User: The target is Cytochrome C from Gammaproteobacteria.

Target sequence: MKTSIVVPLLLLLFVFNLQADWREESEPSDQLENLVKLVPGTSHWMFEIGERYKNLYWAAKQGRWEFAQYQVEEIEKLIKVVQLARPKRAETAQEFIETGLPAISDGVESRNWDDFKPAFVKLNQACMTCHGKNDHAFITLPVEPLSASSPVLNLPE

Starting binder: QFNSEEDNKELAKKVKKIIEEGKKNGEPAEAKAFIVASFSLMGIPADSDAGQHLSKLLDKYLSQ

A model of the two together, with the target as the first chain:
Amino acid sequence: MKTSIVVPLLLLLFVFNLQADWREESEPSDQLENLVKLVPGTSHWMFEIGERYKNLYWAAKQGRWEFAQYQVEEIEKLIKVVQLARPKRAETAQEFIETGLPAISDGVESRNWDDFKPAFVKLNQACMTCHGKNDHAFITLPVEPLSASSPVLNLPE
Amino acid sequence: QFNSEEDNKELAKKVKKIIEEGKKNGEPAEAKAFIVASFSLMGIPADSDAGQHLSKLLDKYLSQ
């Protein structure tokens, strides 16, 4: 009188095995195309870059130069992720790294607002140049962001 | 910068190219490791279900 329990358990194991292979039933090139769809879109990384751009401005304005340097470093890392994820954009992303980042890096290293602010304007221009070269000139960034995204930078003095 | 069907196809093409070059140059394990690490940076962790699926798929390409 124990055979009825064994039969249901074997059917459950059989069903589990059949369901586990659906993603591997297509051709390898189709499987790869499905996997790459799980990679977040370029707008995902550009959203974070935009947040760090705002944090960079306000960190420097508050004299938090180490935090400003961290934002520059993270922006560079994210642009490199865009190079990997979107090969058609790799050349313009490399131009941004080579021509857009050195001035702002120097501005942050100066630890001086009067040197930083012109460097931040140059960073803004590099962002807009890359957007223009990629047919996204309508995506603009403020030269003077109204607020930071980090809560600690928006605290009263 | 787009998350379009065309952009996804270009990424898939680049992955296949890296694997083929790794096989040709006698560096298949290095090519696989680079792709896995790159996908982790792109938000697909190697220990996730999708990351493990990627690893199995790359092994199939390398075994051809």

All structures and outcomes here are computed predictions, not experimental measurements.

In the first step, is the Q1I and F39I variant predicted to bind more tightly than the starting binder?

Model: No, predicted binding is far weaker. In the parent, Q1 lies against target T42 and M46 and makes a backbone hydrogen bond to target H136, while F39 in helix 2 covers target V36 and V39. The variant cannot be placed reliably, and neither edit can be blamed alone.

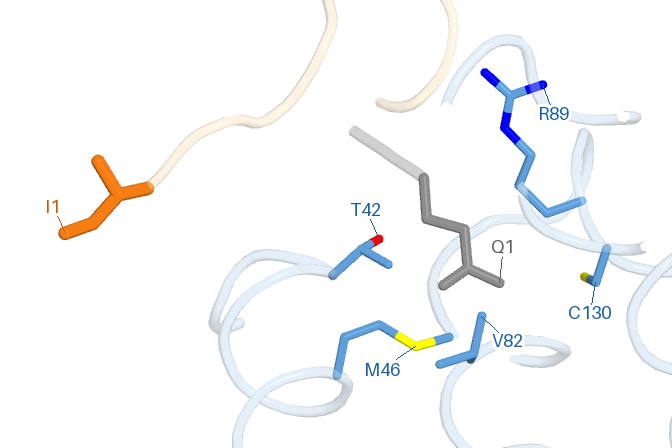
Q1I overlaid on the parent's pose near target T42 and M46, with the old side chain gray, the new orange and target residues blue. Here and below, any dashes link polar atoms that lie close in one sampled model; a bond that most other predictions lack is treated as absent in the text.

User: How does predicted affinity change with E6M and S38T?

Model: Predicted affinity falls. Binder E6 in helix 1 forms a salt bridge with target K88, and binder S38 grazes target L84. Methionine cannot keep that charge pair, which may matter, but the variant's placement is uncertain.

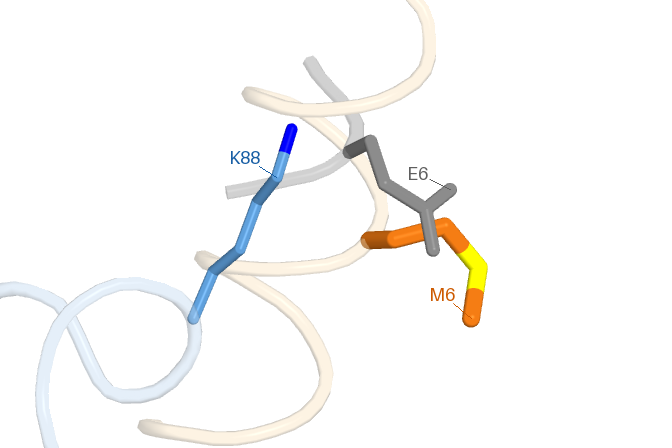
E6M beside target K88.

User: Would modelled binding suffer with A12L?

Model: No, it is predicted to improve, and this variant becomes the parent. A12 in helix 1 touches target L32 and V36; leucine keeps both and reaches target E33, probably filling this largely nonpolar patch better. Binder S38 and L41 also settle against target L84, while binder K16 leaves target L32.

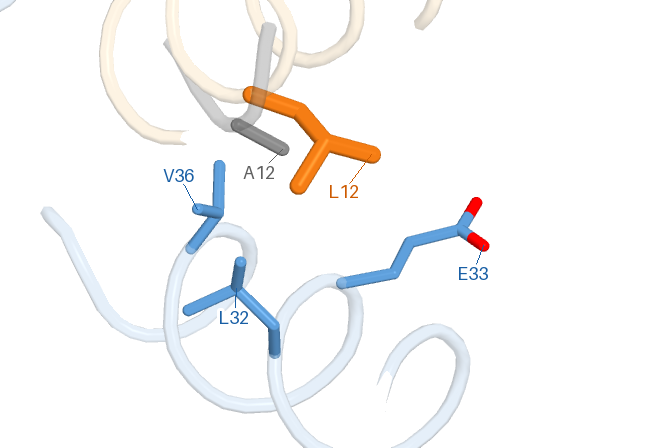
A12L with target L32, E33 and V36.

User: Are L11F and L12Y predicted to tighten binding?

Model: No, computed binding is much weaker, with no dependable pose. The parent's L11 nestles among target V36, V39 and A85, next to the patch its L12 covers. Aromatic rings may crowd this surface, though the step cannot say which matters.

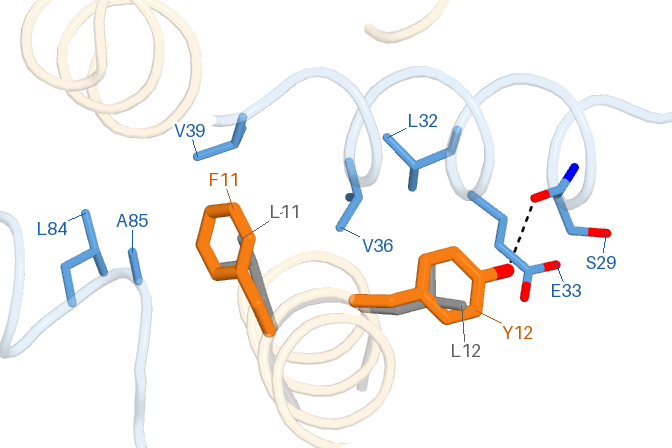
L11F and L12Y among target L32, V36, V39 and A85.

User: What does D7F do to predicted affinity?

Model: Predicted affinity drops sharply. D7 in helix 1 rests on target R86 and pairs with target R89. The new contacts are unresolved, but an uncharged ring plausibly suits these arginines much less than a carboxylate does.

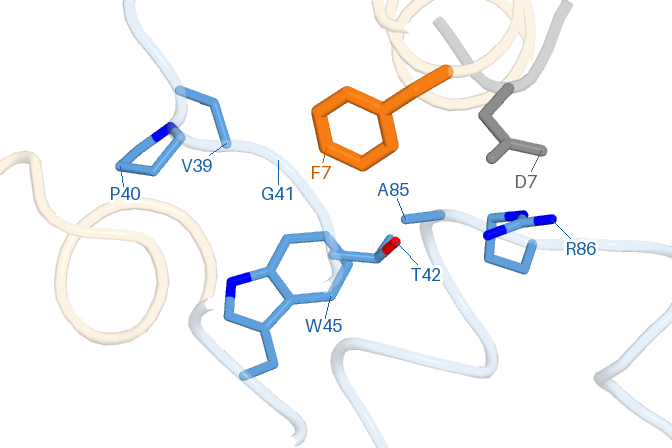
D7F near target G41, W45 and R86.

User: Would Q1S and F2D hurt predicted binding?

Model: No, predicted binding improves greatly, and both edits carry forward. In the binder's opening loop, F2 has no stable contact, whereas D2 sits against target G41 and hydrogen-bonds to the backbone of target T42 and S43 and to the S43 side chain. Binder D7 switches its salt bridge from target R89 to K88, which binder E6 releases. Binder S1 only skims the target, so D2 seems the likelier contributor, though it is not isolated.

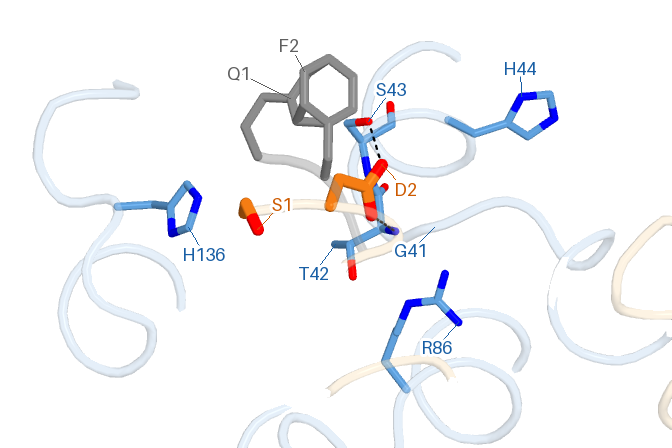
F2D and Q1S with target G41, T42, S43 and R86.

User: Does the D2Y and Y61F variant bind more tightly in the predictions?

Model: No, predicted binding is weaker. Binder Y2 loses the aspartate's hydrogen bonds. In helix 3, F61 still covers target P28 and L32 but lacks the hydroxyl that bonds to the backbone of target P28 and S29. Either loss could contribute.

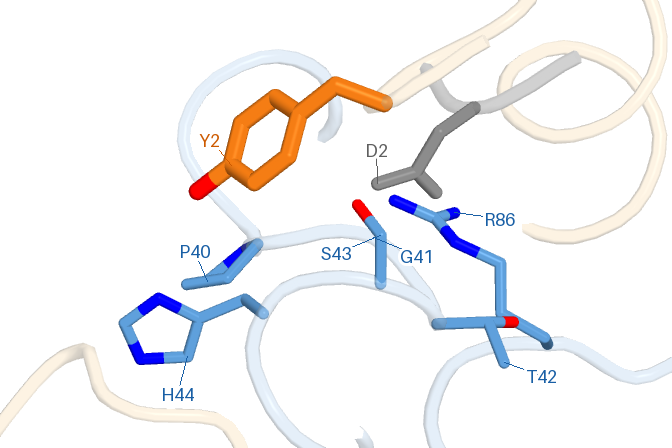
D2Y near target G41, T42 and S43.

User: Describe the change in predicted affinity from K16N and D49E.

Model: Predicted affinity holds about steady, and the parent stays. Binder N16 gives up the lysine's hydrogen bond to target S29, and binder E49 loses a glancing touch on target R23. Both contacts appear peripheral.

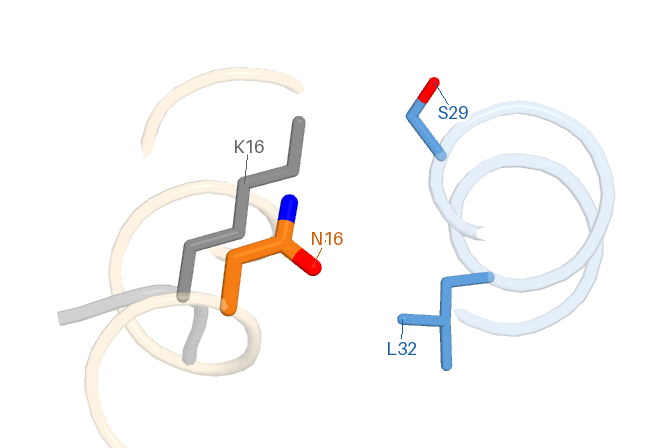
K16N beside target S29 and L32.

User: If Y61P were made, would computed binding suffer?

Model: Yes, it is predicted to suffer badly. Proline only brushes target P28, losing the tyrosine's hydrogen bonds and its contact with target L32. It may also distort helix 3. Elsewhere, binder D7 lets go of target R86.

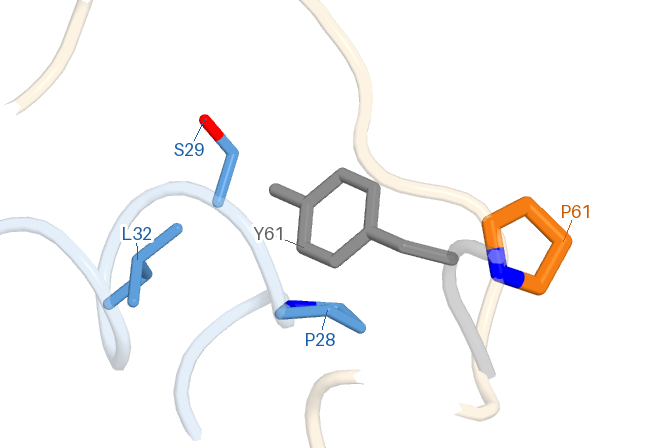
Y61P with target P28, S29 and L32.

User: Is tighter binding expected with L11Y and L12F?

Model: No, far weaker binding is expected, and no clear bound arrangement emerges. The parent's leucines cover target L32, E33, V36 and V39. Another aromatic pair faring poorly suggests limited room at one or both positions.

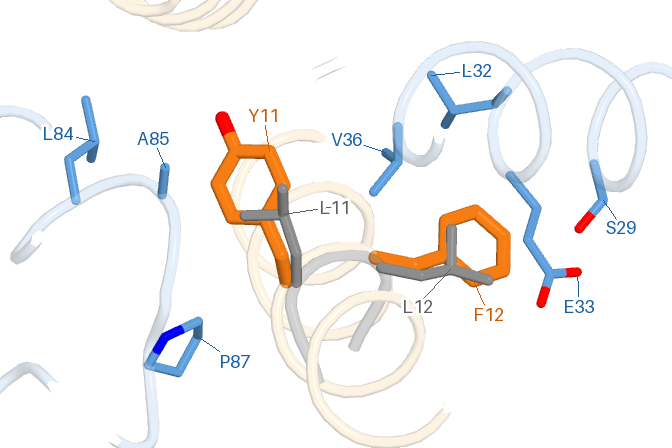
L11Y and L12F among target L32, V36 and A85.

User: How does predicted affinity respond to L12Y and Y61M?

Model: Predicted affinity is essentially unchanged, so the parent is kept. Binder Y12 retains the leucine's contacts and adds target S29. Binder M61 stays against target P28 and L32 without hydrogen bonds. Unless the edits offset each other, packing matters most at position 61, and position 12 tolerates a ring, casting suspicion on position 11 in the aromatic pairs.

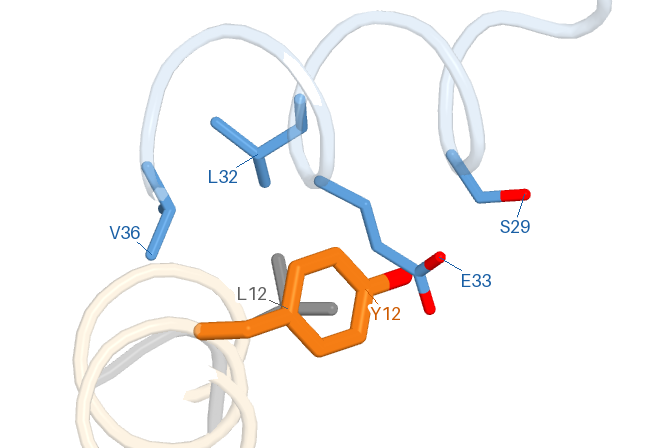
L12Y with target S29, L32, E33 and V36.

User: Would predicted binding suffer with D7E and L12Q?

Model: Yes, predicted binding suffers. Binder E7 pairs with target R89 instead of R86 and K88, while binder Q12 hydrogen-bonds to target S29 but leaves target V36. The acid's length may matter, as may the lost nonpolar cover.

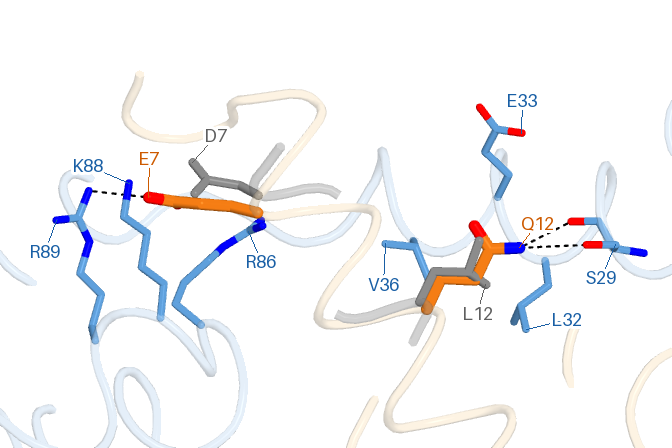
L12Q and D7E with target S29, V36, R86, K88 and R89.

User: Are D2L and L11Y predicted to strengthen binding?

Model: No, modelled binding is far weaker, without a trustworthy pose. Leucine cannot reproduce D2's side-chain hydrogen bonds around target S43, and tyrosine again adds bulk beside target V36 and V39. Both could be costly.

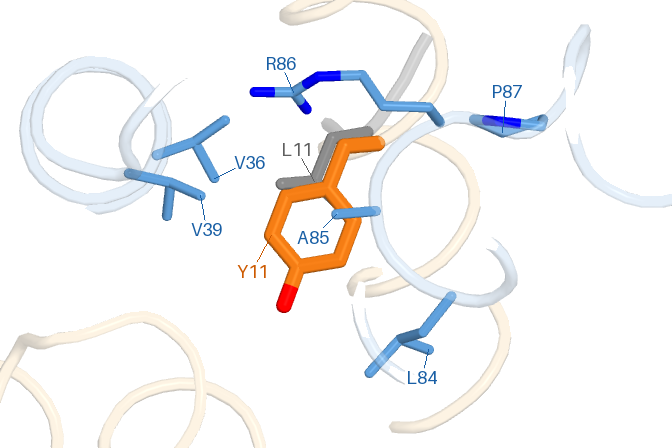
L11Y among target V36, V39, L84 and A85.

User: What happens to predicted affinity with F39M and K60R?

Model: Predicted affinity falls steeply. Binder M39 keeps target V39 but loses V36, and binder R60 just grazes target P28 and Q31, where lysine has no lasting contact. Binder D7 also loses its bridge to target R86. The missing ring may be responsible, though these modest changes hardly explain so large a drop.

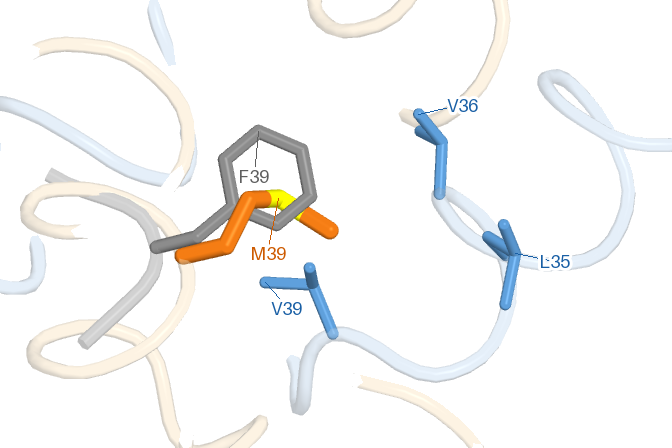
F39M beside target L35, V36 and V39.

User: Would V15L harm modelled binding?

Model: Yes, modelled binding weakens. Both side chains touch target L32, but binder F39 shifts from target V36 to L35, and binder D7 loses its bridge to target R86. The larger leucine may nudge its neighbours out of position.

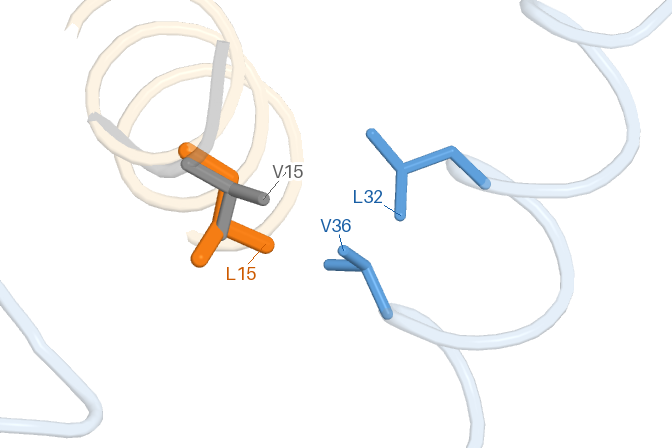
V15L with target L32 and V36.

User: Is the G43L and H53Y variant expected to bind more tightly?

Model: No, predicted binding is much weaker, and its pose is uncertain. The parent's G43 sits in a loop just touching target W45, while its H53 lies against target R23 and L35 and hydrogen-bonds to target Q31. Leucine could strain the loop, or tyrosine could fit the histidine's site poorly.

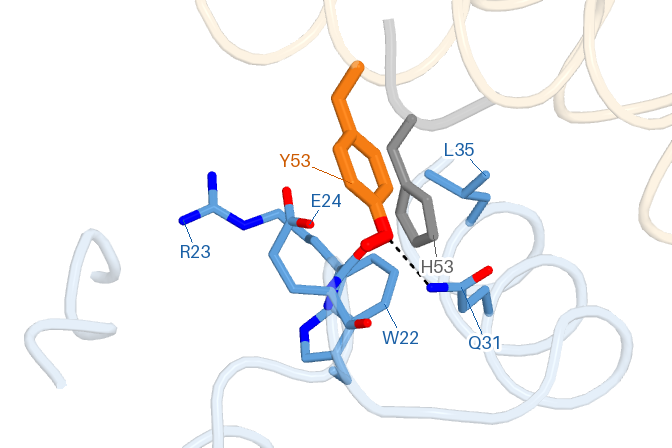
H53Y near target R23, Q31 and L35.

User: Describe the predicted effect of E10D and A50N on affinity.

Model: Predicted affinity rises, and both edits join the parent. Binder A50 scarcely reaches target L35 and L38; asparagine rests against both and hydrogen-bonds to target R23. Binder D10 keeps target P87 but loses a hydrogen bond to the target's K88 backbone. The contacts point toward N50, without separating the edits.

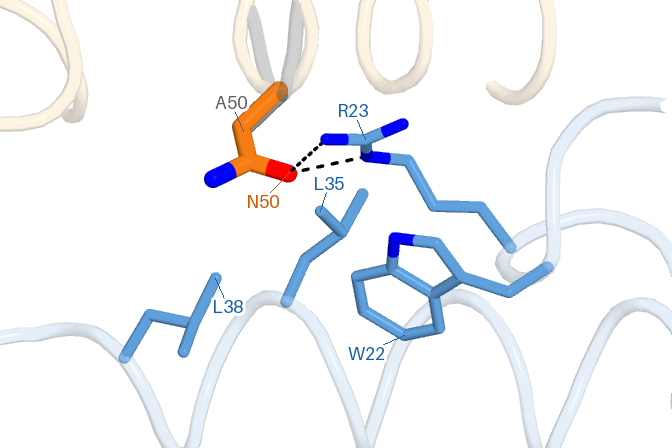
A50N with target R23, L35 and L38.

User: If N50G and H53F were made, would predicted binding suffer?

Model: Yes, predicted binding suffers severely. Binder G50 loses the bond to target R23 and most of its packing, and glycine may loosen the helix. Binder F53 touches target R23, Q31 and L35, but its ring cannot keep the hydrogen bond to Q31. Polar groups seem useful here.

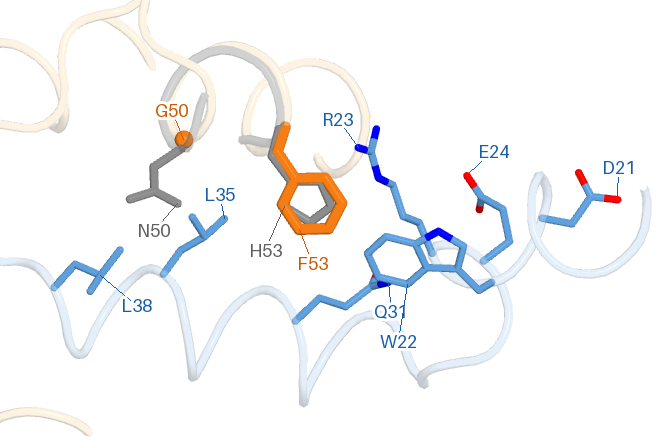
H53F and N50G among target R23, Q31, L35 and L38.

User: Do D2S and L12Y give tighter predicted binding?

Model: No, predicted binding is weaker. Binder S2 loses the aspartate's hydrogen bonds and the salt bridge it makes to target R86 in this parent. Binder Y12 gains target S29 but loses V36. Since L12Y appears tolerated alongside Y61M, D2S is the likelier cause.

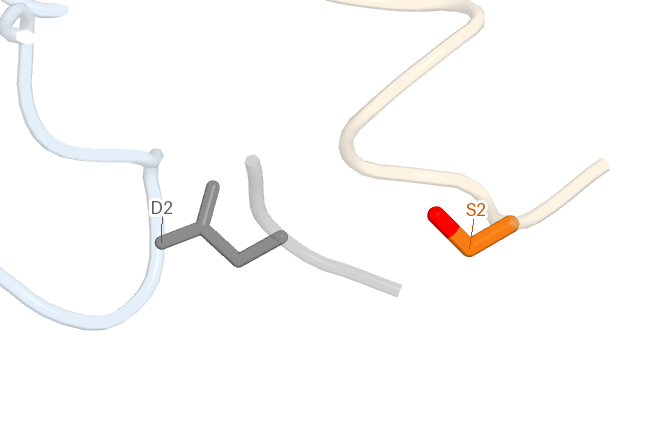
D2S, with the parent overlaid on the new pose and no target residue near enough to draw.

User: Which design is best overall?

Model: The one carrying Q1S, F2D, E10D, A12L and A50N. It is predicted to bind far better than the start, with a confidently modelled interface.

Its sequence: SDNSEEDNKDLLKKVKKIIEEGKKNGEPAEAKAFIVASFSLMGIPADSDNGQHLSKLLDKYLSQ

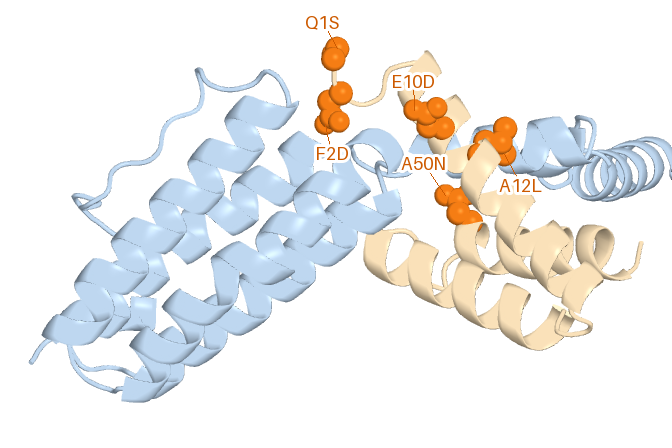
The whole final complex, with the target pale blue, the binder pale orange and side chains that differ from the start as orange spheres.

User: What does this target want from a binder?

Model: The predictions favor a closely fitted nonpolar centre, with binder L11, L12, V15 and F39 covering target L32, V36 and V39. Binder position 61 appears to need a side chain that reaches target P28 and L32, as tyrosine and methionine do.

Around that centre, they favor specific polar partners: binder D2 for the target's G41 to S43 stretch, binder D7 for target R86 and K88, and binder N50 and H53 for target R23 and Q31.

They disfavor phenylalanine at binder position 7, leucine at 15 and proline at 61. Less certainly, because those edits come in pairs, they also disfavor aromatic rings at 11 and replacing D2, F39, N50 or H53.